A binder at this site on an SH3 domain-containing protein from Anaerococcus had to deal with two kinds of chemistry in a small space. The target's strands carried the aromatic rings of phenylalanine and tyrosine, while acidic side chains lay among them and in the neighbouring loops. Covering the rings could bury nonpolar surface, but any carboxylate covered along with them would need a polar partner to replace its water.

The target sequence, possibly a single domain of the protein: MILSSCQKEDDYQPQEITIHENQKEEKSDDSLQIDGLYEVTDDADIYADMDEETAFDKLEKGSFVKIEGESENGFVRVELDGDSFYIKTKYLKEI

The starting binder, a 113-residue nanobody: DVQLVESGGGLVQPGGSLRLSCAASESIMSRRVMAWYRQGPGEQRELVAVISRGGRTFYADSVKGRFTISRDNAKNMVYLLMSNLRPEDTAVYYCNRLNGPPWGQGTQVTVSS

Here is the predicted structure of the unmutated complex.
Amino acid sequence: MILSSCQKEDDYQPQEITIHENQKEEKSDDSLQIDGLYEVTDDADIYADMDEETAFDKLEKGSFVKIEGESENGFVRVELDGDSFYIKTKYLKEI
Amino acid sequence: DVQLVESGGGLVQPGGSLRLSCAASESIMSRRVMAWYRQGPGEQRELVAVISRGGRTFYADSVKGRFTISRDNAKNMVYLLMSNLRPEDTAVYYCNRLNGPPWGQGTQVTVSS
């Protein structure tokens, strides 16, 4: 269960001395969890699409967003108060 | 669910102007990021303009300087004022929440001399 059960949650996932393997895409902050709540770590542009030329507004540091999809090319779709748009994943940290 | 009805399209000569309207059937659009998209013959739908909740805007390069998106939150309306129209602006134009379904019927704009 839980695959190794209990270990699963702590395996290599952000714990201390590393023990794991985990799967997940990349180095930045571990995998983003769909429907998970994340905090914006610095003022960041938000985009209409996965394209830097589509920036249309900004979110302030400290805003909270919910992840709606998988990240791709450093962008991820998120939701805030009923609106959906893209932000660079490097500005998100898990709460 | 919100129904969005686009209107205002028509046939116009190059250099002309049109104003498209997007009426929401019921919900308050004042808290939504709204966008106009268009799809020309044989092409994929593309983003044209976005207006944020606070009124900041984005325009695709192909229409920047010629199109203006705006909204009237009291009437639940979003508009696209199109000026200096060109044949390549011919398309069905759709209004929607940014990145959200569903799509309405759209309104046809045809620019032809």

Residues were numbered sequentially along each chain, without an antibody numbering scheme. All structures and binding effects came from computed models of the complex, and none was measured. Each variant was built on, and compared with, the best design up to that point, called the working design.

Bearing the Phe58Asn swap, the binder was predicted to bind the target more strongly. In CDR2, Phe58 had rested against target Thr54 and Phe56. Asparagine still touched Phe56 and also hydrogen-bonded to the backbone of target Glu53 and Ala55, suggesting that this spot suited a short amide able to pair with exposed peptide groups. Elsewhere, binder Leu47 and Val50 gained packing, while binder Asn99 lost its hydrogen bond to the backbone of target Ala48. Asn58 entered the working design.

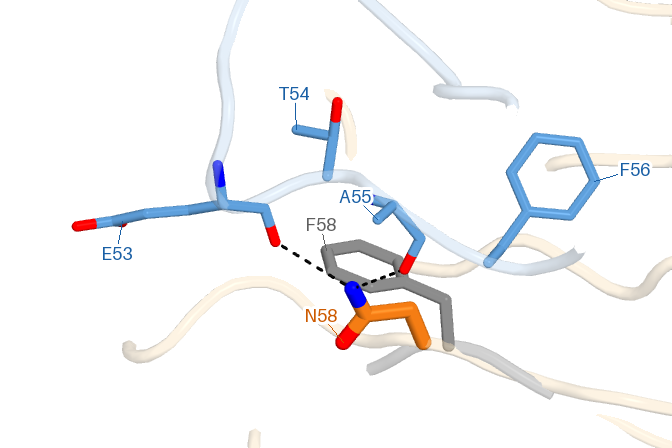
Phe58Asn beside target Glu53, Thr54, Ala55 and Phe56, with the old side chain in gray, the new one in orange and the target's residues in blue. These views use one predicted model apiece and draw its polar contacts as dashes; the discussion ignores those that don't recur across predictions.

For modelled binding to the target, Val33Ile + Arg56Gly was very harmful. Ile33 in CDR1 kept valine's contacts with target Phe56 and Asp83 and reached Phe85 as well. In CDR2, however, Arg56 had formed a salt bridge with target Asp57, whereas glycine only brushed Phe56. The packing recently gained by binder Leu47 and Val50 also disappeared. Leaving Asp57 without that partner was a plausible cause, although the swaps were not tested separately. The pair was dropped.

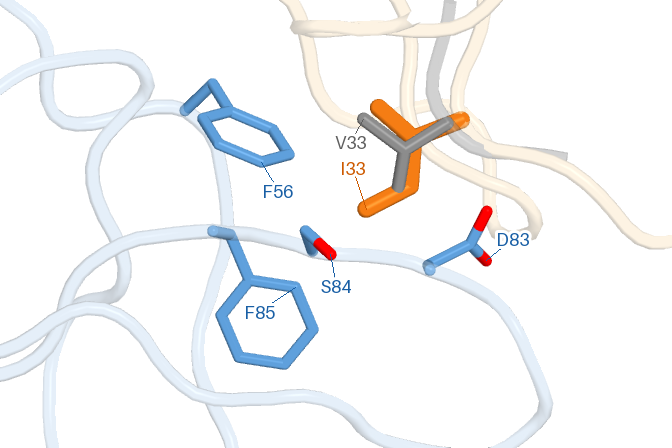
Val33Ile with target Phe56, Asp83, Ser84 and Phe85.

In the Leu98His variant, the predicted interaction was greatly weakened. Leu98 in CDR3 had sat against target Ala48, Phe56, Ser84 and Phe85, a largely nonpolar patch. With histidine, no reliable model of the complex emerged. A flat, polar imidazole probably could not reproduce the fit of a branched hydrocarbon among those rings. Leucine stayed.

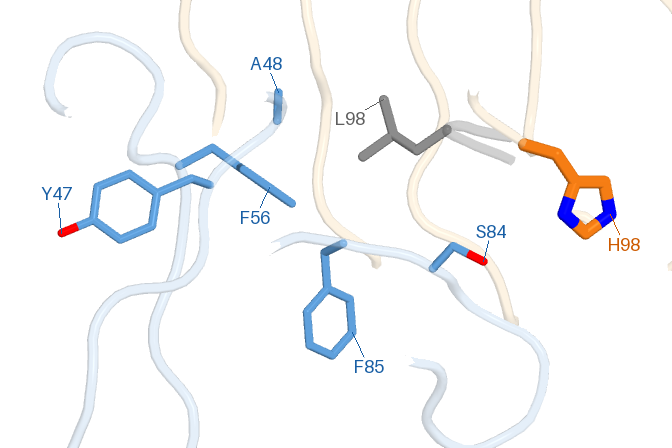
Leu98His laid onto the earlier design's pose, with target Tyr47, Ala48, Phe56, Ser84 and Phe85.

The Gly54Arg + Asn99Leu pair boosted predicted affinity. Gly54 in CDR2 had made no lasting contact, and arginine there formed a salt bridge with target Asp57. Asn99 in CDR3 had only grazed target Arg77 and Ser84. Leucine packed against both, extended to Phe85 and Tyr86, and made a backbone hydrogen bond to Arg77. The binder also shifted on the target, and its Leu47 lost contact with Ala48 and Thr54. Both swaps made chemical sense, one pairing a charge and the other covering aromatic surface, but the gain could not be divided between them. Both were carried forward.

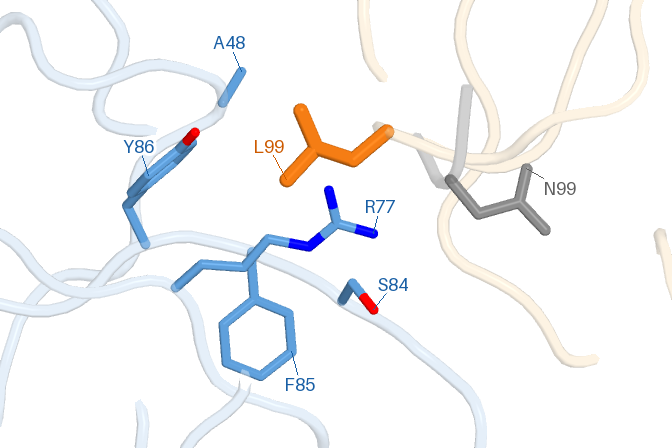
Asn99Leu, with the old binder laid onto the new pose, near target Ala48, Arg77, Ser84, Phe85 and Tyr86.

Arg32Gln + Arg53Ile probably made a much worse binder, judging by the prediction. Both arginines had engaged the target's acidic turn around Asp81. Arg32 in CDR1 had hydrogen-bonded to the Asp81 backbone and lain against Gly82. Arg53 in CDR2 had bonded to the backbone of Leu80 and Asp81 and formed salt bridges with Asp81 and Asp83. The variant could not be placed with confidence. Neither replacement carried a charge, and isoleucine's side chain could donate no hydrogen bond, so the turn presumably lost its partners. Both arginines were retained.

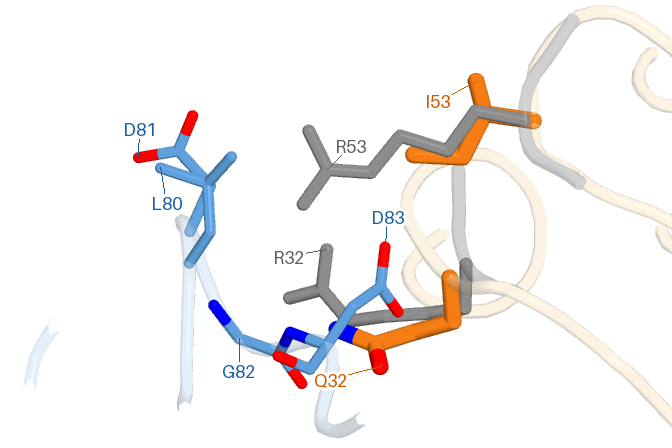
Arg53Ile and Arg32Gln laid onto the earlier design's pose, with target Leu80, Asp81, Gly82 and Asp83.

With Arg31Ser, the binder was expected to hold the target far less strongly. Arg31 in CDR1 had made only glancing contact with target Asp83, yet the serine variant had no dependable binding geometry. The contacts did not explain so large an effect. Longer-range attraction to the acidic surface, or a role in shaping CDR1, might have been involved. The swap was discarded.

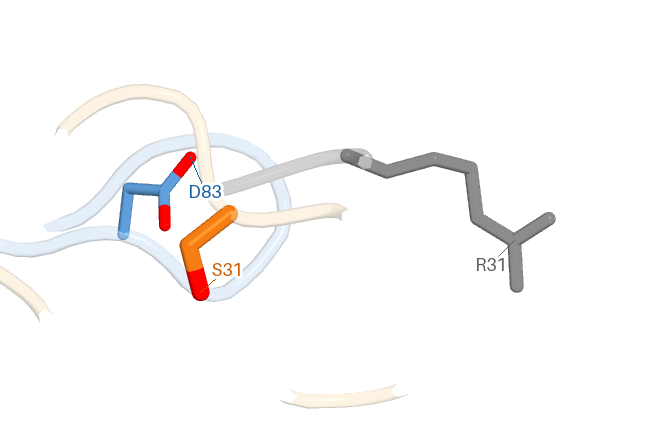
Arg31Ser near target Asp83.

For predicted binding, Arg97Pro + Leu99His was severely detrimental. In CDR3, Arg97 had just reached target Gly82, while Leu99 had covered the stretch from Ser84 to Tyr86 along with Arg77. No convincing complex was obtained. Proline could have distorted the backbone next to Leu98, and histidine put a polar ring where leucine had packed, so either might have been responsible. Neither was kept.

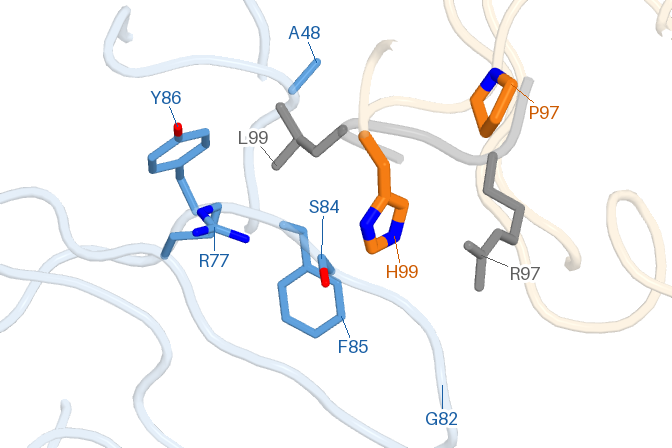
Leu99His and Arg97Pro with target Ala48, Arg77, Gly82, Ser84, Phe85 and Tyr86.

In the Leu98Ser variant, the computed interaction was much weaker. Leucine's packing against target Ala48, Phe56 and Phe85 gave way to an uncertain placement of the whole binder. Serine was probably too small and polar to cover that patch. As with histidine, the result pointed to a need for nonpolar contact at binder position 98, and the working design was unchanged.

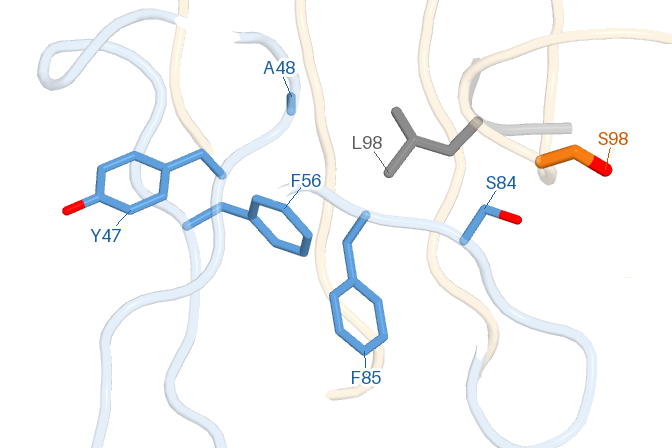
Leu98Ser with target Tyr47, Ala48, Phe56, Ser84 and Phe85.

The Ser52Asp + Leu99Arg pair badly compromised predicted affinity. Ser52 in CDR2 had packed against target Phe56 and Asp57 and hydrogen-bonded to the latter, and Leu99 had lain against target Arg77. The model found no trustworthy arrangement for the variant. In the previous geometry, each swap would have set like charges together, aspartate beside Asp57 and arginine beside Arg77. Repulsion was therefore a reasonable inference at either place, and both swaps were rejected.

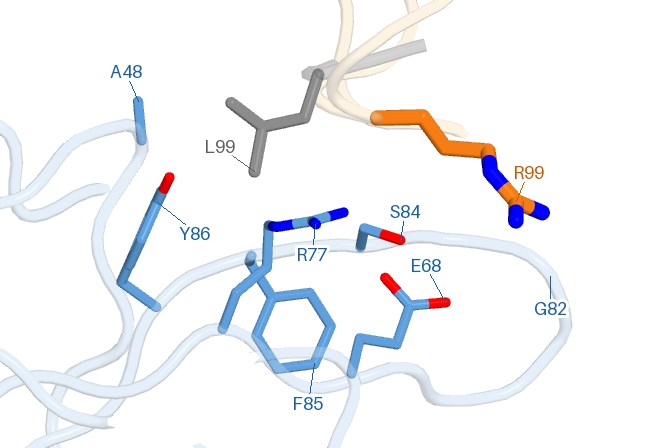
Leu99Arg with target Ala48, Glu68, Arg77, Gly82, Ser84, Phe85 and Tyr86.

Asn58Gln + Leu98Trp was modelled as a far poorer binder. Neither the bonds from Asn58 to the target backbone nor the packing of Leu98 could be followed into the variant, whose position was unresolved. Glutamine kept the amide but moved it one carbon farther out, possibly past Glu53 and Ala55. Tryptophan offered ample nonpolar surface but may have been too bulky beside target Phe56 and Phe85. The two effects could not be separated, and neither swap was adopted.

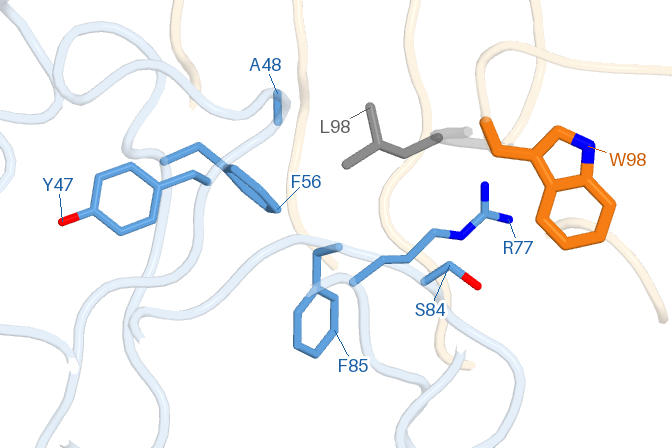
Leu98Trp laid onto the earlier design's pose, with target Tyr47, Ala48, Phe56, Arg77, Ser84 and Phe85.

Carrying Arg53Tyr + Tyr59Lys, the binder was predicted to bind much less strongly. Tyr59 in CDR2 had no regular contact with the target, whereas Arg53 had been paired with the Asp81 and Asp83 carboxylates. The variant settled into no credible complex. Tyrosine could not form those salt bridges, which made position 53 the likelier cause, although losing Tyr59 might also have disturbed the nanobody itself. The pair was set aside.

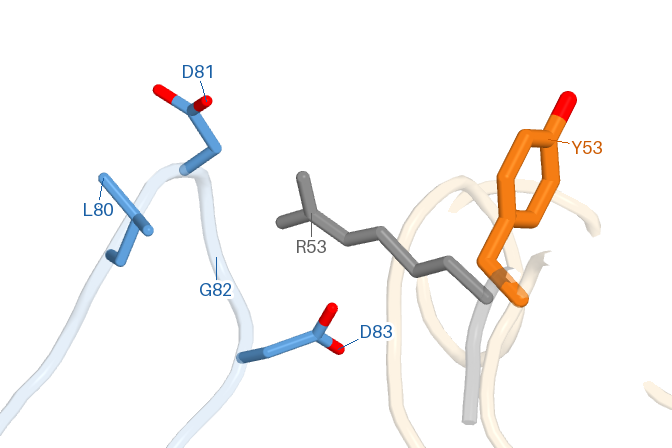
Arg53Tyr laid onto the earlier design's pose, with target Leu80, Asp81, Gly82 and Asp83.

For computed binding, Val33Ala + Asn58Glu did serious harm. Val33 had packed against target Phe56 and Asp83, and Asn58 had bonded to the backbone of Glu53 and Ala55. The variant's placement was too uncertain to assign new contacts. Alanine would have covered less of Phe56, while glutamate would have brought negative charge toward Glu53 and could not donate hydrogen bonds as the amide did. Val33 and Asn58 remained.

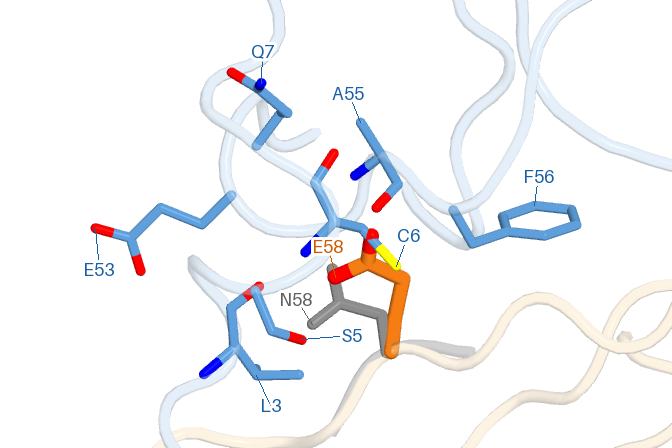
Asn58Glu laid onto the earlier design's pose, with target Leu3, Ser5, Cys6, Gln7, Glu53, Ala55 and Phe56.

In the Arg53Ser + Asn58Gly variant, the predicted interaction was weakened. Ser53 made no persistent contact in place of arginine's salt bridges and hydrogen bonds, and Gly58 merely skimmed target Ala55 and Phe56. The binder moved, with its Leu47 regaining contact with target Ala48. That small addition apparently did not make up for losing polar anchors on both sides of the site. The working design stood.

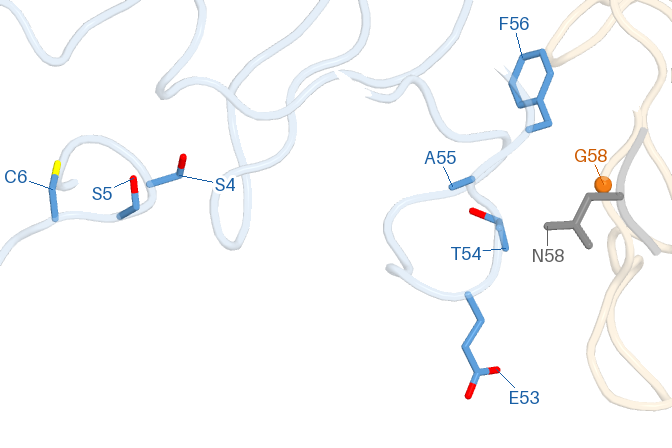
Asn58Gly with target Ser4, Ser5, Cys6, Glu53, Thr54, Ala55 and Phe56.

The Arg97Ser swap sharply reduced predicted affinity. Arg97 had scarcely met target Gly82, but without it the complex could not be modelled reliably. As at binder position 31, direct contacts did not account for the result. Loss of positive charge or of support for CDR3 would have fitted both this variant and the earlier one containing Pro97. Arginine was kept.

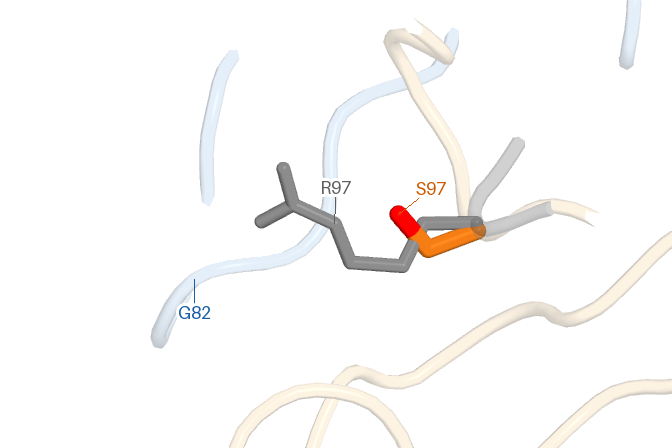
Arg97Ser laid onto the earlier design's pose, near target Gly82.

Val33Ile + Arg56Asn was probably a better binder, according to the model. Ile33 again added target Phe85 to valine's contacts. Arg56 by this stage only packed against target Asp57, whose salt bridge came from binder Arg54, and Asn56 kept that packing while adding a hydrogen bond. Binder Arg54 gained a bond to the backbone of target Lys58, and Asn58 packed against Ala55, though Arg53 lost its salt bridge to Asp81.

The contrast with Val33Ile + Arg56Gly suggested that Asp57 needed to stay well partnered. However, the earlier variant also lacked Arg54 and Leu99, so neither swap could be credited alone. Both joined the working design.

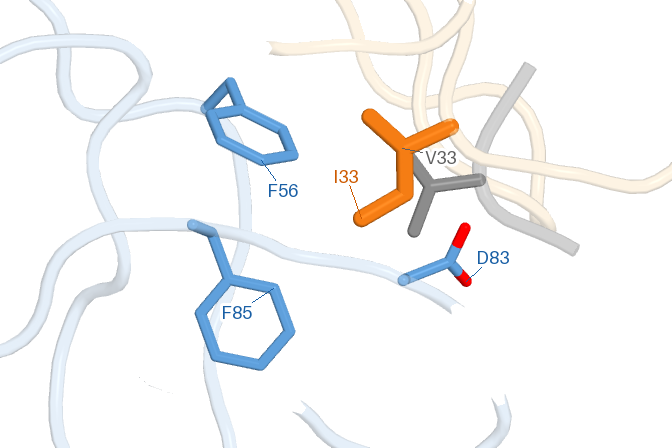
Val33Ile with target Phe56, Asp83 and Phe85.

Bearing Leu99Ala, the binder was predicted to bind less strongly. Alanine barely reached target Arg77 and Ser84, losing leucine's packing on Phe85 and Tyr86 and its backbone hydrogen bond. Binder Leu47 picked up contacts with target Ala48 and Thr54, but Arg54 lost its bond to Lys58. This single swap supported a contribution from leucine itself, most likely because it was long enough to reach the rings. Leu99 was retained.

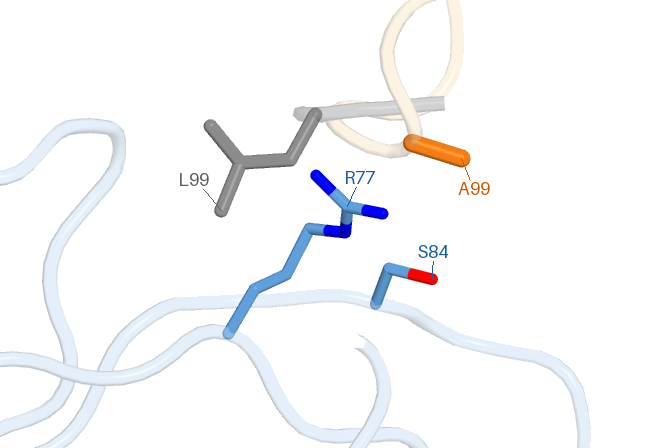
Leu99Ala, with the old binder laid onto the new pose, near target Arg77 and Ser84.

The best design overall carried Val33Ile + Gly54Arg + Arg56Asn + Phe58Asn + Asn99Leu. It was predicted to bind far better than the starting nanobody, and its interface was modelled with confidence.

Its sequence: DVQLVESGGGLVQPGGSLRLSCAASESIMSRRIMAWYRQGPGEQRELVAVISRRGNTNYADSVKGRFTISRDNAKNMVYLLMSNLRPEDTAVYYCNRLLGPPWGQGTQVTVSS

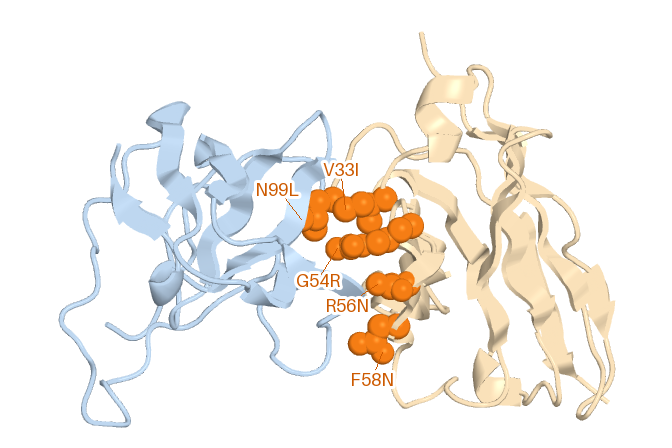
The whole final complex, with the target in pale blue, the binder in pale orange and the side chains that differ from the start as orange spheres.

The predictions favored an aliphatic centre surrounded by polar partners. Binder Ile33, Val50 and Leu98 covered target Phe56, while Ile33, Leu98 and Leu99 met Phe85, and Leu99 extended to Tyr86. Leucine was preferred to everything tried at positions 98 and 99. Around this centre, the models favored Arg53 facing target Asp83, with Arg32 along the same turn; Ser52, Arg54 and Asn56 gathered on target Asp57; and the short amide of Asn58 against the backbone of Glu53 and Ala55.

They argued against small or polar replacements for the CDR3 leucines, and against removing binder Arg31 or Arg97 despite their sparse contacts. On the weaker evidence of paired swaps, they also disfavored replacing Arg53, putting tryptophan at position 98, and placing acidic side chains near target Glu53 and Asp57 or a basic one against Arg77.